# Reading a minibinder interface on the chemotaxis protein CheX

The target is CheX from Desulfosarcina, possibly one domain of a longer protein. CheX proteins belong to bacterial chemotaxis, where they remove phosphate from the signalling protein CheY.

Target sequence: MDKNLLLEAMKASISEVLETMFFMPVDFGPTDEKSAESIATINPVAARLEFSGSEKGCFHLQVPEALARNISADFMGIDPTRLTRDDVTGTVNEMINMLAGNTLSHYDPTVAFDLSVPEKVPAEKQPPERTGASAMVRLHIQTLDNRMLLAVTFRE

The binder is a small helical protein of 86 residues.

Starting design: MSRELSERDKKDWRFLQLFARILLQRKNRDNSRLYKALEYRIKSFSRPVIERFKEYLEELRKNSSSSDVEALEKIIEALEKALAKQ

In silico complex, binder last:
Amino acid sequence: MDKNLLLEAMKASISEVLETMFFMPVDFGPTDEKSAESIATINPVAARLEFSGSEKGCFHLQVPEALARNISADFMGIDPTRLTRDDVTGTVNEMINMLAGNTLSHYDPTVAFDLSVPEKVPAEKQPPERTGASAMVRLHIQTLDNRMLLAVTFRE
Amino acid sequence: MSRELSERDKKDWRFLQLFARILLQRKNRDNSRLYKALEYRIKSFSRPVIERFKEYLEELRKNSSSSDVEALEKIIEALEKALAKQ
């Protein structure tokens, strides 16, 4: 995959989905890699989703738990006092579905990619970089009160 | 006869267009959460927005594959149910 094209597709996809579907204005802030750790998602709900086709890779989404709860309540019309963990994880899984599909459509609208079922992952669990040739595009997403992370790993 | 939409109606219209596009991209997936979200969101949309969206979906249905038609019919049914309750 082309890293610059993918980054632009990610930005377009995130802005469209979050602002249009979730009424959440976003900004991508400065992309200084050294300040990435200071932007870390607090108590995240994390999900991943694999894709295949002309390219292979994985999307990684982290959403702060407090934000994920608010999104779940607002998007699904669920009383916040009655939210279950399945509601919250299901919402984050739905978010990564939308973001992955929309990003790949922006990246290459001529190719139909196959997407896996999203799965929740422990936020502290990181895949080892065992494949060597793996590349990553990481995009920090700034909302009004919160930060989220969308990353894509792929083979060069 | 096209009526001008309020700023809120324009946002709701964009939501519905993107929602339909997402559903059509994912015909072979479990979309139960998306349909639940739609049923909820429709209650807050104005009648002009819902009617415009119904017309849009009917236009798409005329030019679509059988699998797209099935998804579009589910969305149209949800819209009609919401209109009947208003």

The site on the target combines a greasy surface with polar and charged surroundings. M21, F22, F23, F75, M76 and M98 supply the hydrophobic side chains. Around them sit the acids E16, D74 and E94, the polar residues N97, N102 and S105, and a loop running through L115, S116 and V117. The binder meets this surface with helix 1, helix 2 and the loop between them.

Every structure here is modelled, and every verdict on binding is a computer's forecast, not a laboratory result. Each mutant is compared with the baseline, meaning the best-ranked design up to that point.

## Helix 1, facing M21 and M98

What happens if F15, on the binder's helix 1, gives up its aromatic ring in the swap F15L? The mutant ranks far worse than the starting design, which remains the baseline. F15 packs against the target's M21, but with leucine the model no longer settles on a trustworthy placement, so no new contacts can be read. Leucine is still hydrophobic, so the loss of the flat aromatic ring is the likelier problem.

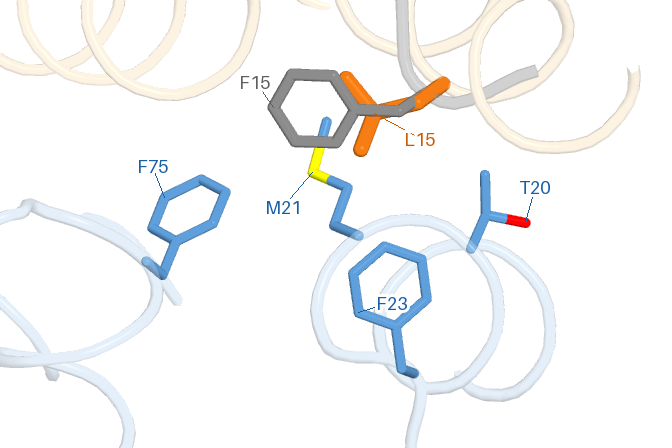
Close-up of F15L with target residues T20, M21, F23 and F75; the old side chain is gray, the new one orange and the target's residues blue. Only one of the repeated predictions is pictured each time, with dashes for its possible hydrogen bonds; a bond that most other predictions lack is treated as absent in the text.

Two turns further along helix 1 is I22. How does the interface respond to I22G, which removes the side chain altogether? This mutant is a far poorer predicted binder, and the baseline is unchanged. I22 packs on the target's M21 and M98, two hydrophobic residues that glycine has no side chain to cover. The modelled pose becomes unreliable here too, plausibly because that greasy contact is gone and glycine also loosens helices.

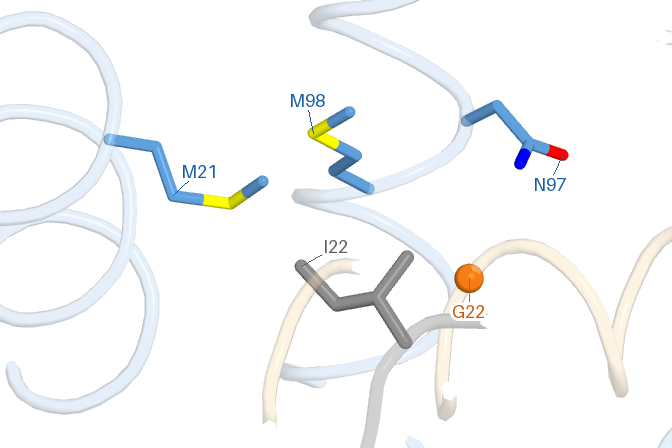
Close-up of I22G with target residues M21, N97 and M98.

Between those two positions lies R21. Does it matter if its positive charge is replaced by a neutral amide, in R21Q? The mutant ranks better, and R21Q becomes part of the baseline. That is surprising on paper: R21 forms a salt bridge with the target's E16 and a hydrogen bond to N102, while Q21 has no lasting contact with the target. The contacts don't explain the gain. At most, they suggest that this visible salt bridge is worth little to the prediction.

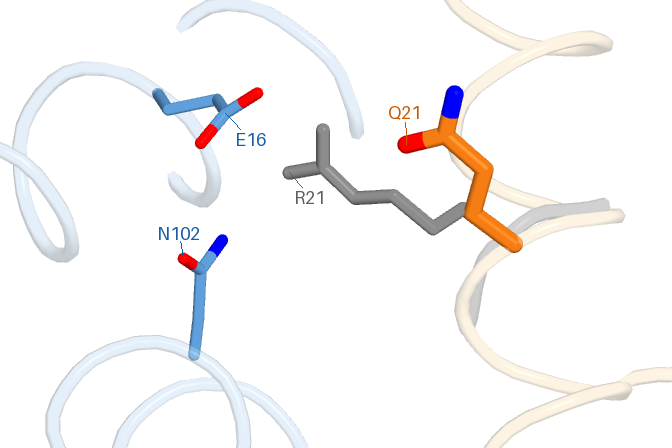
Close-up of R21Q with target residues E16 and N102.

## Helix 2 meets helix 1

Now to R33, on the binder's helix 2. What does R33I do, trading a long charged side chain for a compact greasy one? The modelled interaction gets stronger, and R33I joins R21Q in the baseline. R33 reaches the backbone of the target's D86 with a hydrogen bond and packs on G90. I33 gives up that hydrogen bond but packs on F75, M76, G90 and E94. A hydrophobic side chain probably suits the surface of F75 and M76 better than a charged one.

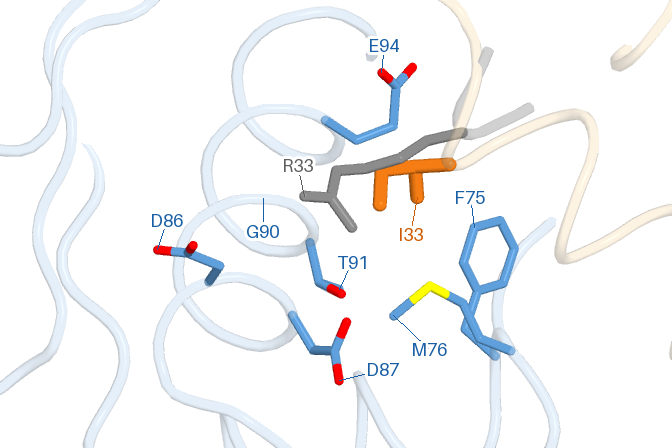
Close-up of R33I with target residues F75, M76, D86, D87, G90, T91 and E94.

Back on helix 1, can I22 be exchanged for its isomer, in I22L? The mutant ranks worse, so isoleucine stays. The new leucine still packs on the target's M98, and the model even gains salt bridges from the binder's R14 to E16 and from K36 to D87, while R29 picks up packing on V117. In return, F19 loses its packing on M21 and R29 its hydrogen bond to N97. Since the two side chains are equally greasy, shape is the likely difference.

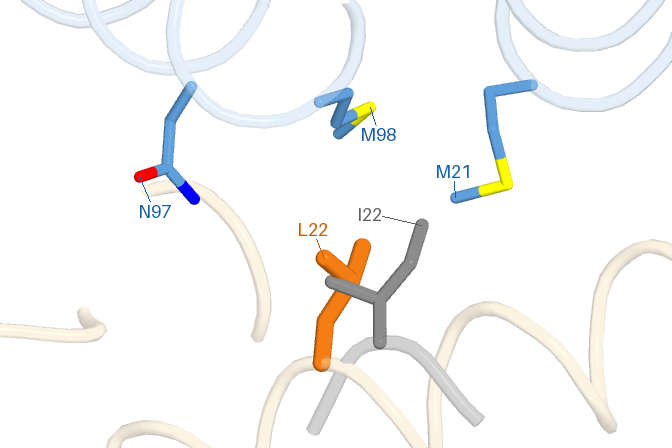
Close-up of I22L with target residues M21, N97 and M98.

What if helix 2 carries much larger aromatic side chains, with L34F/A37W swapped together? The double mutant is predicted to destabilize the complex severely, and the baseline stands. Yet the contacts look richer. F34 keeps E94 and M98 and adds F75, while W37 reaches M21 and F22 as well as the F75 that A37 already touches. Elsewhere, Q25 and R26 gain hydrogen bonds to S105 and N97, but R26 loses its packing on N97, and R29 its hydrogen bonds to N97 and the backbone of S116. Added bulk may strain the fit, though the pair doesn't show which swap is responsible.

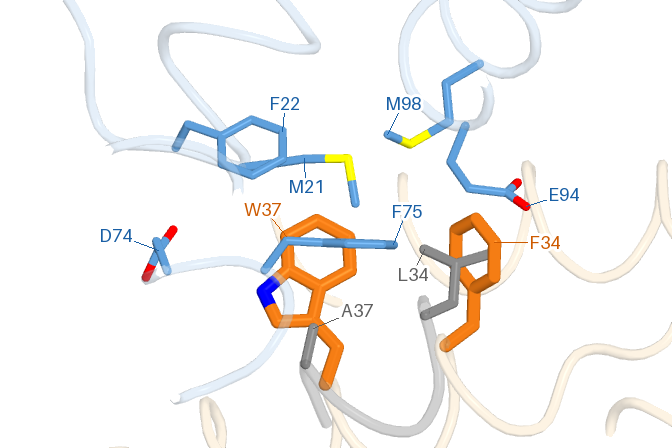
Close-up of L34F/A37W with target residues M21, F22, D74, F75, E94 and M98.

Does helix 1 tolerate a hydroxyl on each of its two phenylalanines, in F15Y/F19Y? The double mutant ranks level with the baseline, which is kept. Y15 still packs on the target's M21 and adds F23, and Y19 holds on to M21 just as F19 does. Both swaps preserve the aromatic ring, which may be why so little changes in the prediction.

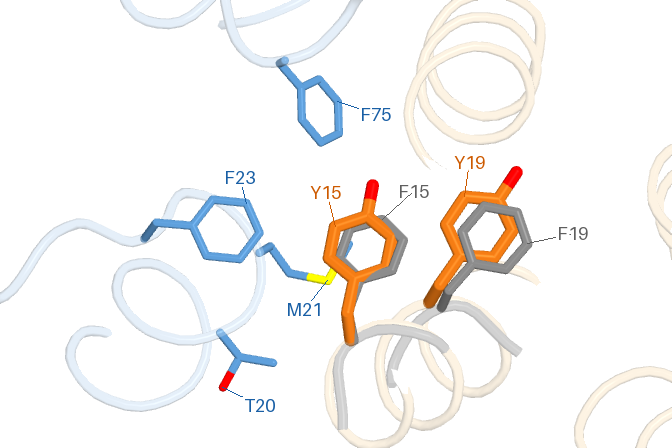
Close-up of F15Y/F19Y with target residues T20, M21, F23 and F75.

## The loop and the face of helix 2

The next mutant pairs the loop with helix 2: what do R29K/A37I do together? It ranks far worse, and neither swap is retained. In the baseline, R29 makes hydrogen bonds to the target's N97 and to the backbone of S116, and A37 packs on F75. In the mutant, neither new side chain has a dependable modelled position. Lysine keeps the positive charge and isoleucine adds bulk beside F75, so size at position 37 is a reasonable suspect, but the pair cannot settle it.

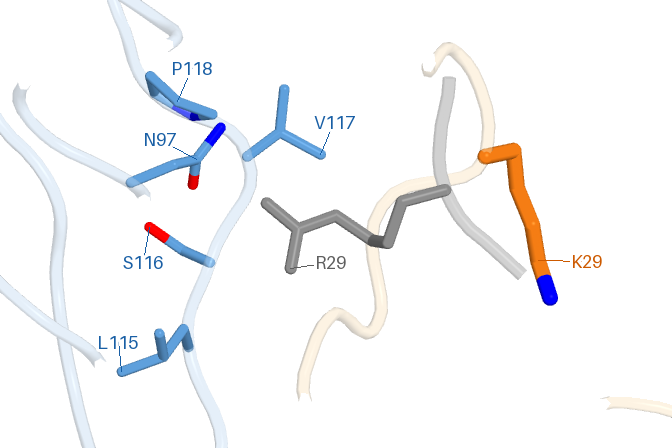
Close-up of R29K with target residues N97, L115, S116, V117 and P118.

Y40 sits further along helix 2. Is its hydroxyl doing anything, as the swap Y40F would reveal? The prediction barely moves, and Y40 remains in the baseline. Both side chains pack on the target's M76 and G77. The tyrosine's hydroxyl makes no recorded contact with the target, so its removal plausibly costs nothing while the aromatic ring stays.

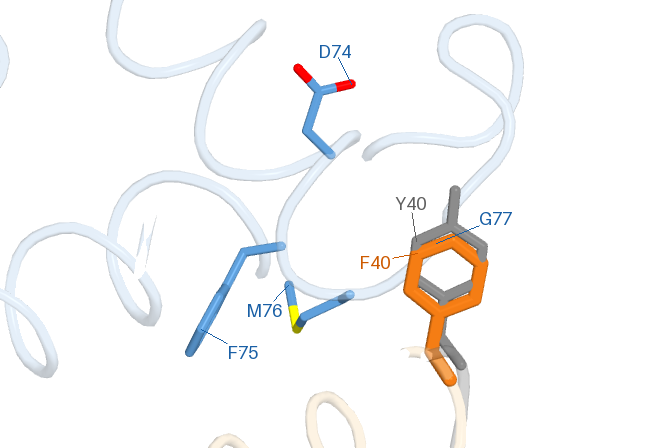
Close-up of Y40F with target residues D74, F75, M76 and G77.

How does helix 2 fare with I33T/L34I, two neighboring swaps to side chains that branch close to the backbone? The double mutant is a poorer predicted binder, and the baseline holds. T33 still packs on the target's M76, G90 and E94 but loses F75, while I34 keeps the E94 and M98 contacts of L34. Q25 also gains a hydrogen bond to S105, evidently not enough to compensate. Threonine's smaller, more polar side chain may be the weak point, but the two effects aren't separated.

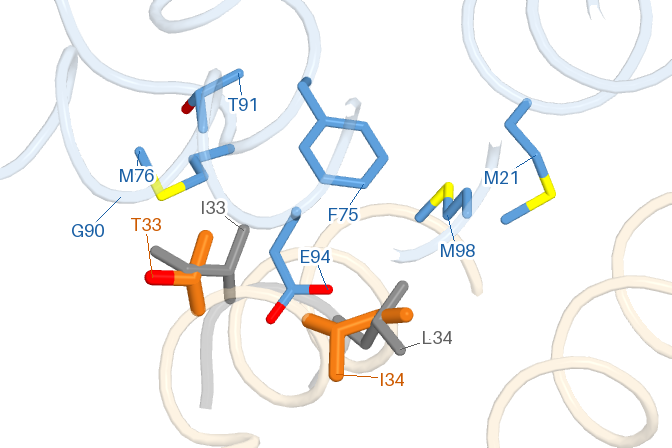
Close-up of I33T/L34I with target residues M21, F75, M76, G90, T91, E94 and M98.

Would leucine serve as well as isoleucine at position 33, in I33L? It ranks about the same, and I33 is retained. The contacts match too: either side chain packs on the target's F75, M76, G90 and E94. Similar size and greasiness seem to be enough here, whatever the exact branching.

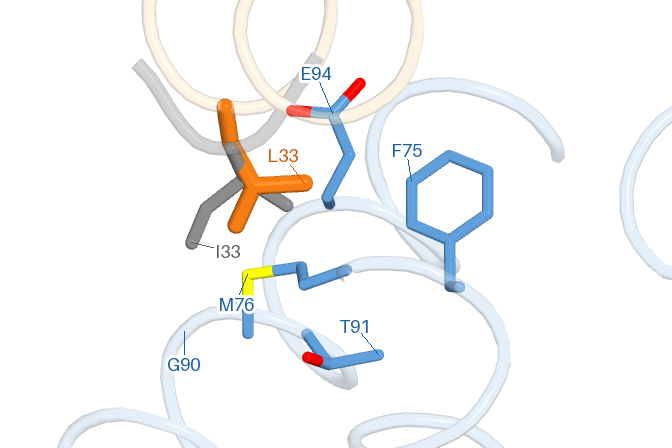
Close-up of I33L with target residues F75, M76, G90, T91 and E94.

## From R41 back to F15

R41 lies near the far end of the binder's interface on helix 2. What does R41L do when it replaces the charge with a greasy side chain? The modelled interaction gets far weaker, and arginine stays. In the baseline R41 packs on the target's F23, whereas L41 packs on F75 instead. Exchanging one phenylalanine contact for another doesn't explain so large a drop. The loss of positive charge and of hydrogen-bonding ability is a plausible cause.

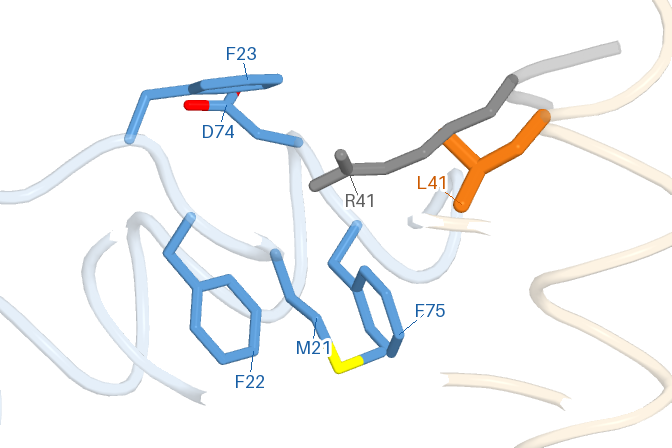
Close-up of R41L with target residues M21, F22, F23, D74 and F75.

Can L34, in the middle of helix 2, become a polar ring through L34H? The mutant ranks far worse, leaving the baseline as it was. L34 packs on the target's E94 and M98, but H34 has no reliable modelled placement. Histidine is a more polar partner for M98 than leucine is, which probably counts against it.

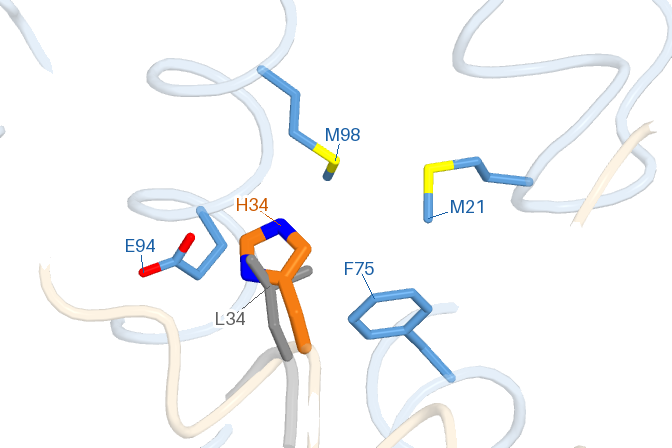
Close-up of L34H with target residues M21, F75, E94 and M98.

Position 33 can also hold a longer, more flexible side chain. How does I33M compare? There is no real difference in rank, so I33 is kept. M33 packs on the target's M76 and G90 but loses the contacts with F75 and E94. The side chain is still hydrophobic, and that appears to matter more than the full set of neighbors.

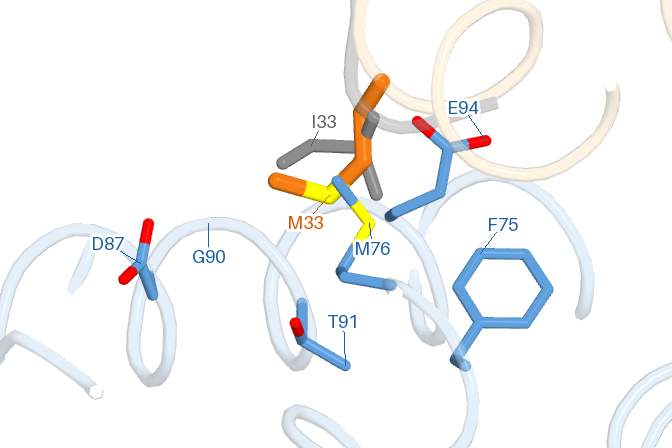
Close-up of I33M with target residues F75, M76, D87, G90, T91 and E94.

On helix 1 again, does F15M offer a workable flexible replacement for the aromatic ring? The mutant is predicted to destabilize the complex, and F15 remains. M15 packs on the target's T20 and F23 rather than on M21. Elsewhere, R29 loses its hydrogen bond to the backbone of S116, and I33 its packing on F75. Methionine is greasy but not aromatic, which again points to the ring as the feature that matters.

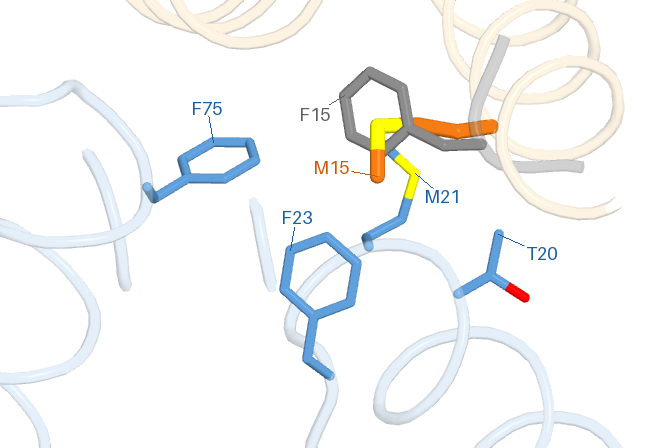
Close-up of F15M with target residues T20, M21, F23 and F75.

## The loop, helix 2 and helix 4

How much does the loop depend on R29, if R29I takes away its charge and its hydrogen bonds? The ranking is essentially unchanged, and R29 stays in the baseline. The arginine's hydrogen bonds to the target's N97 and to the backbone of S116 both disappear, and I29 has only a marginal contact with N97. Those bonds seem to contribute little to the predicted binding.

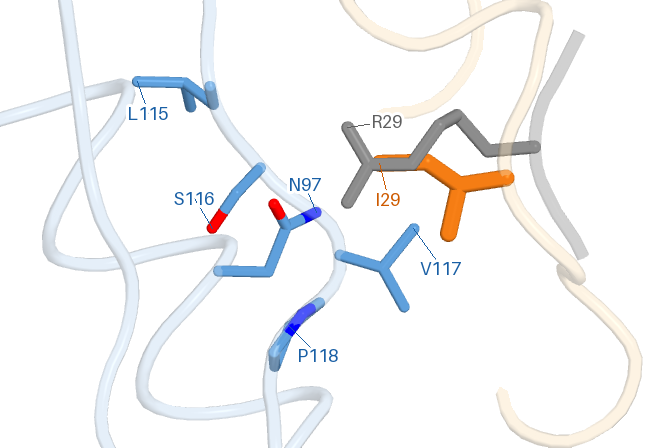
Close-up of R29I with target residues N97, L115, S116, V117 and P118.

And what if the charge at that position is reversed, in R29E? Again the mutant performs on a par with the baseline, which carries on unchanged. E29 keeps a hydrogen bond to the target's N97 but loses the one to the backbone of S116. With positive, neutral and negative side chains ranking alike, charge at position 29 seems to have little influence.

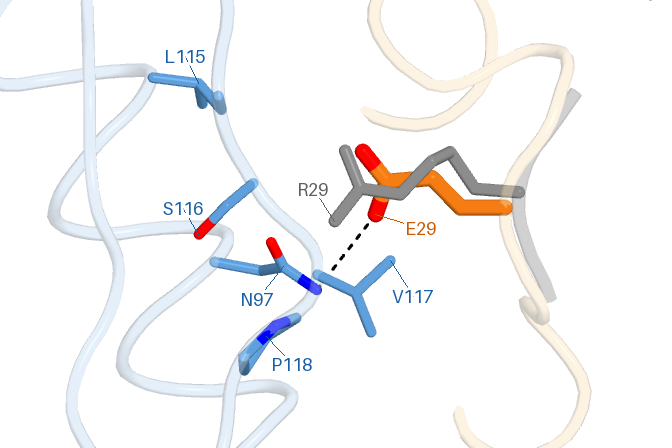
Close-up of R29E with target residues N97, L115, S116, V117 and P118.

The last mutant joins two distant positions, Y40 on helix 2 and A71 on helix 4. What do Y40H/A71K do together? The pair is a better predicted binder, and both swaps enter the baseline. H40 keeps the packing of Y40 on the target's M76 and G77 and adds a hydrogen bond to the backbone of D74. K71, like A71, has no steady contact with the target. Around them, Q25 gains a hydrogen bond to S105, R29 packs on L115 and K36 on I78, while R26 loses its packing on N97. The new hydrogen bond from H40 may help, but the two swaps are not tested apart.

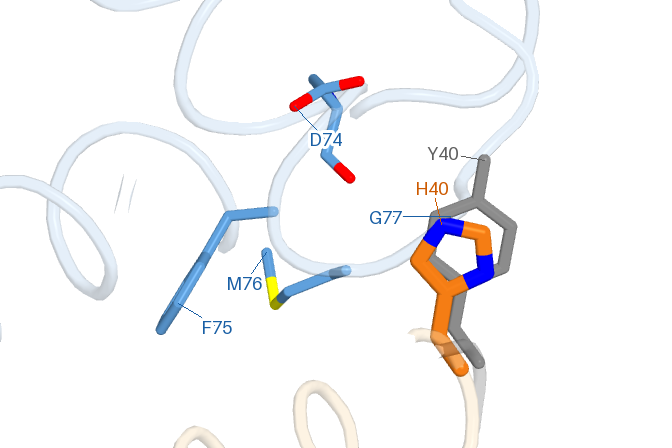
Close-up of Y40H with target residues D74, F75, M76 and G77.

The best-ranked design therefore carries R21Q, R33I, Y40H and A71K, and it ranks far better than the starting design.

Final design: MSRELSERDKKDWRFLQLFAQILLQRKNRDNSILYKALEHRIKSFSRPVIERFKEYLEELRKNSSSSDVEKLEKIIEALEKALAKQ

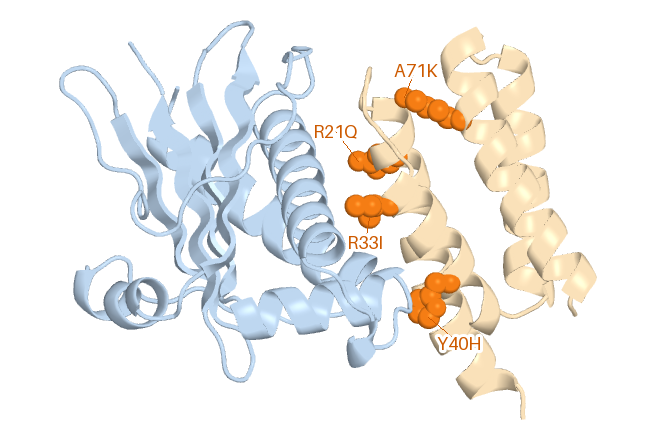
The whole final complex, with the target in pale blue, the binder in pale orange and the side chains that differ from the start as orange spheres.

## What this target wants from a binder

The predictions favor a greasy core with selected polar contacts at its edge. On helix 1, position 15 wants an aromatic ring over the target's M21: tyrosine is tolerated there alongside F19Y, while leucine and methionine both rank worse. Position 22 favors isoleucine against M21 and M98, with leucine a step down and glycine far worse. Position 21 does better with neutral glutamine than with arginine, despite the salt bridge to E16 that arginine makes.

On helix 2, position 33 wants a hydrophobic side chain near M76 and G90. Isoleucine, leucine and methionine rank alike, arginine ranks below isoleucine, and threonine is doubtful because it was seen only beside L34I. Position 34 favors leucine; histidine is strongly disfavored. Large side chains at 34 and 37 call for caution, although the swaps at 37 always came with another. Position 41 favors arginine over leucine, and in the final model R41 forms a salt bridge with D74 and a hydrogen bond to the backbone of M21.

Position 40 accepts tyrosine or phenylalanine equally. Histidine looks promising there, with the reservation that A71K came with it. Position 29 is permissive, since isoleucine and glutamate both match arginine, and lysine was seen only in a failing pair.

The broader lesson is that counting contacts is a poor guide on this surface. An added contact doesn't guarantee a better prediction, and a lost salt bridge doesn't always hurt. The predictions favor keeping the hydrophobic core well fitted first, and adding polar contacts around it second.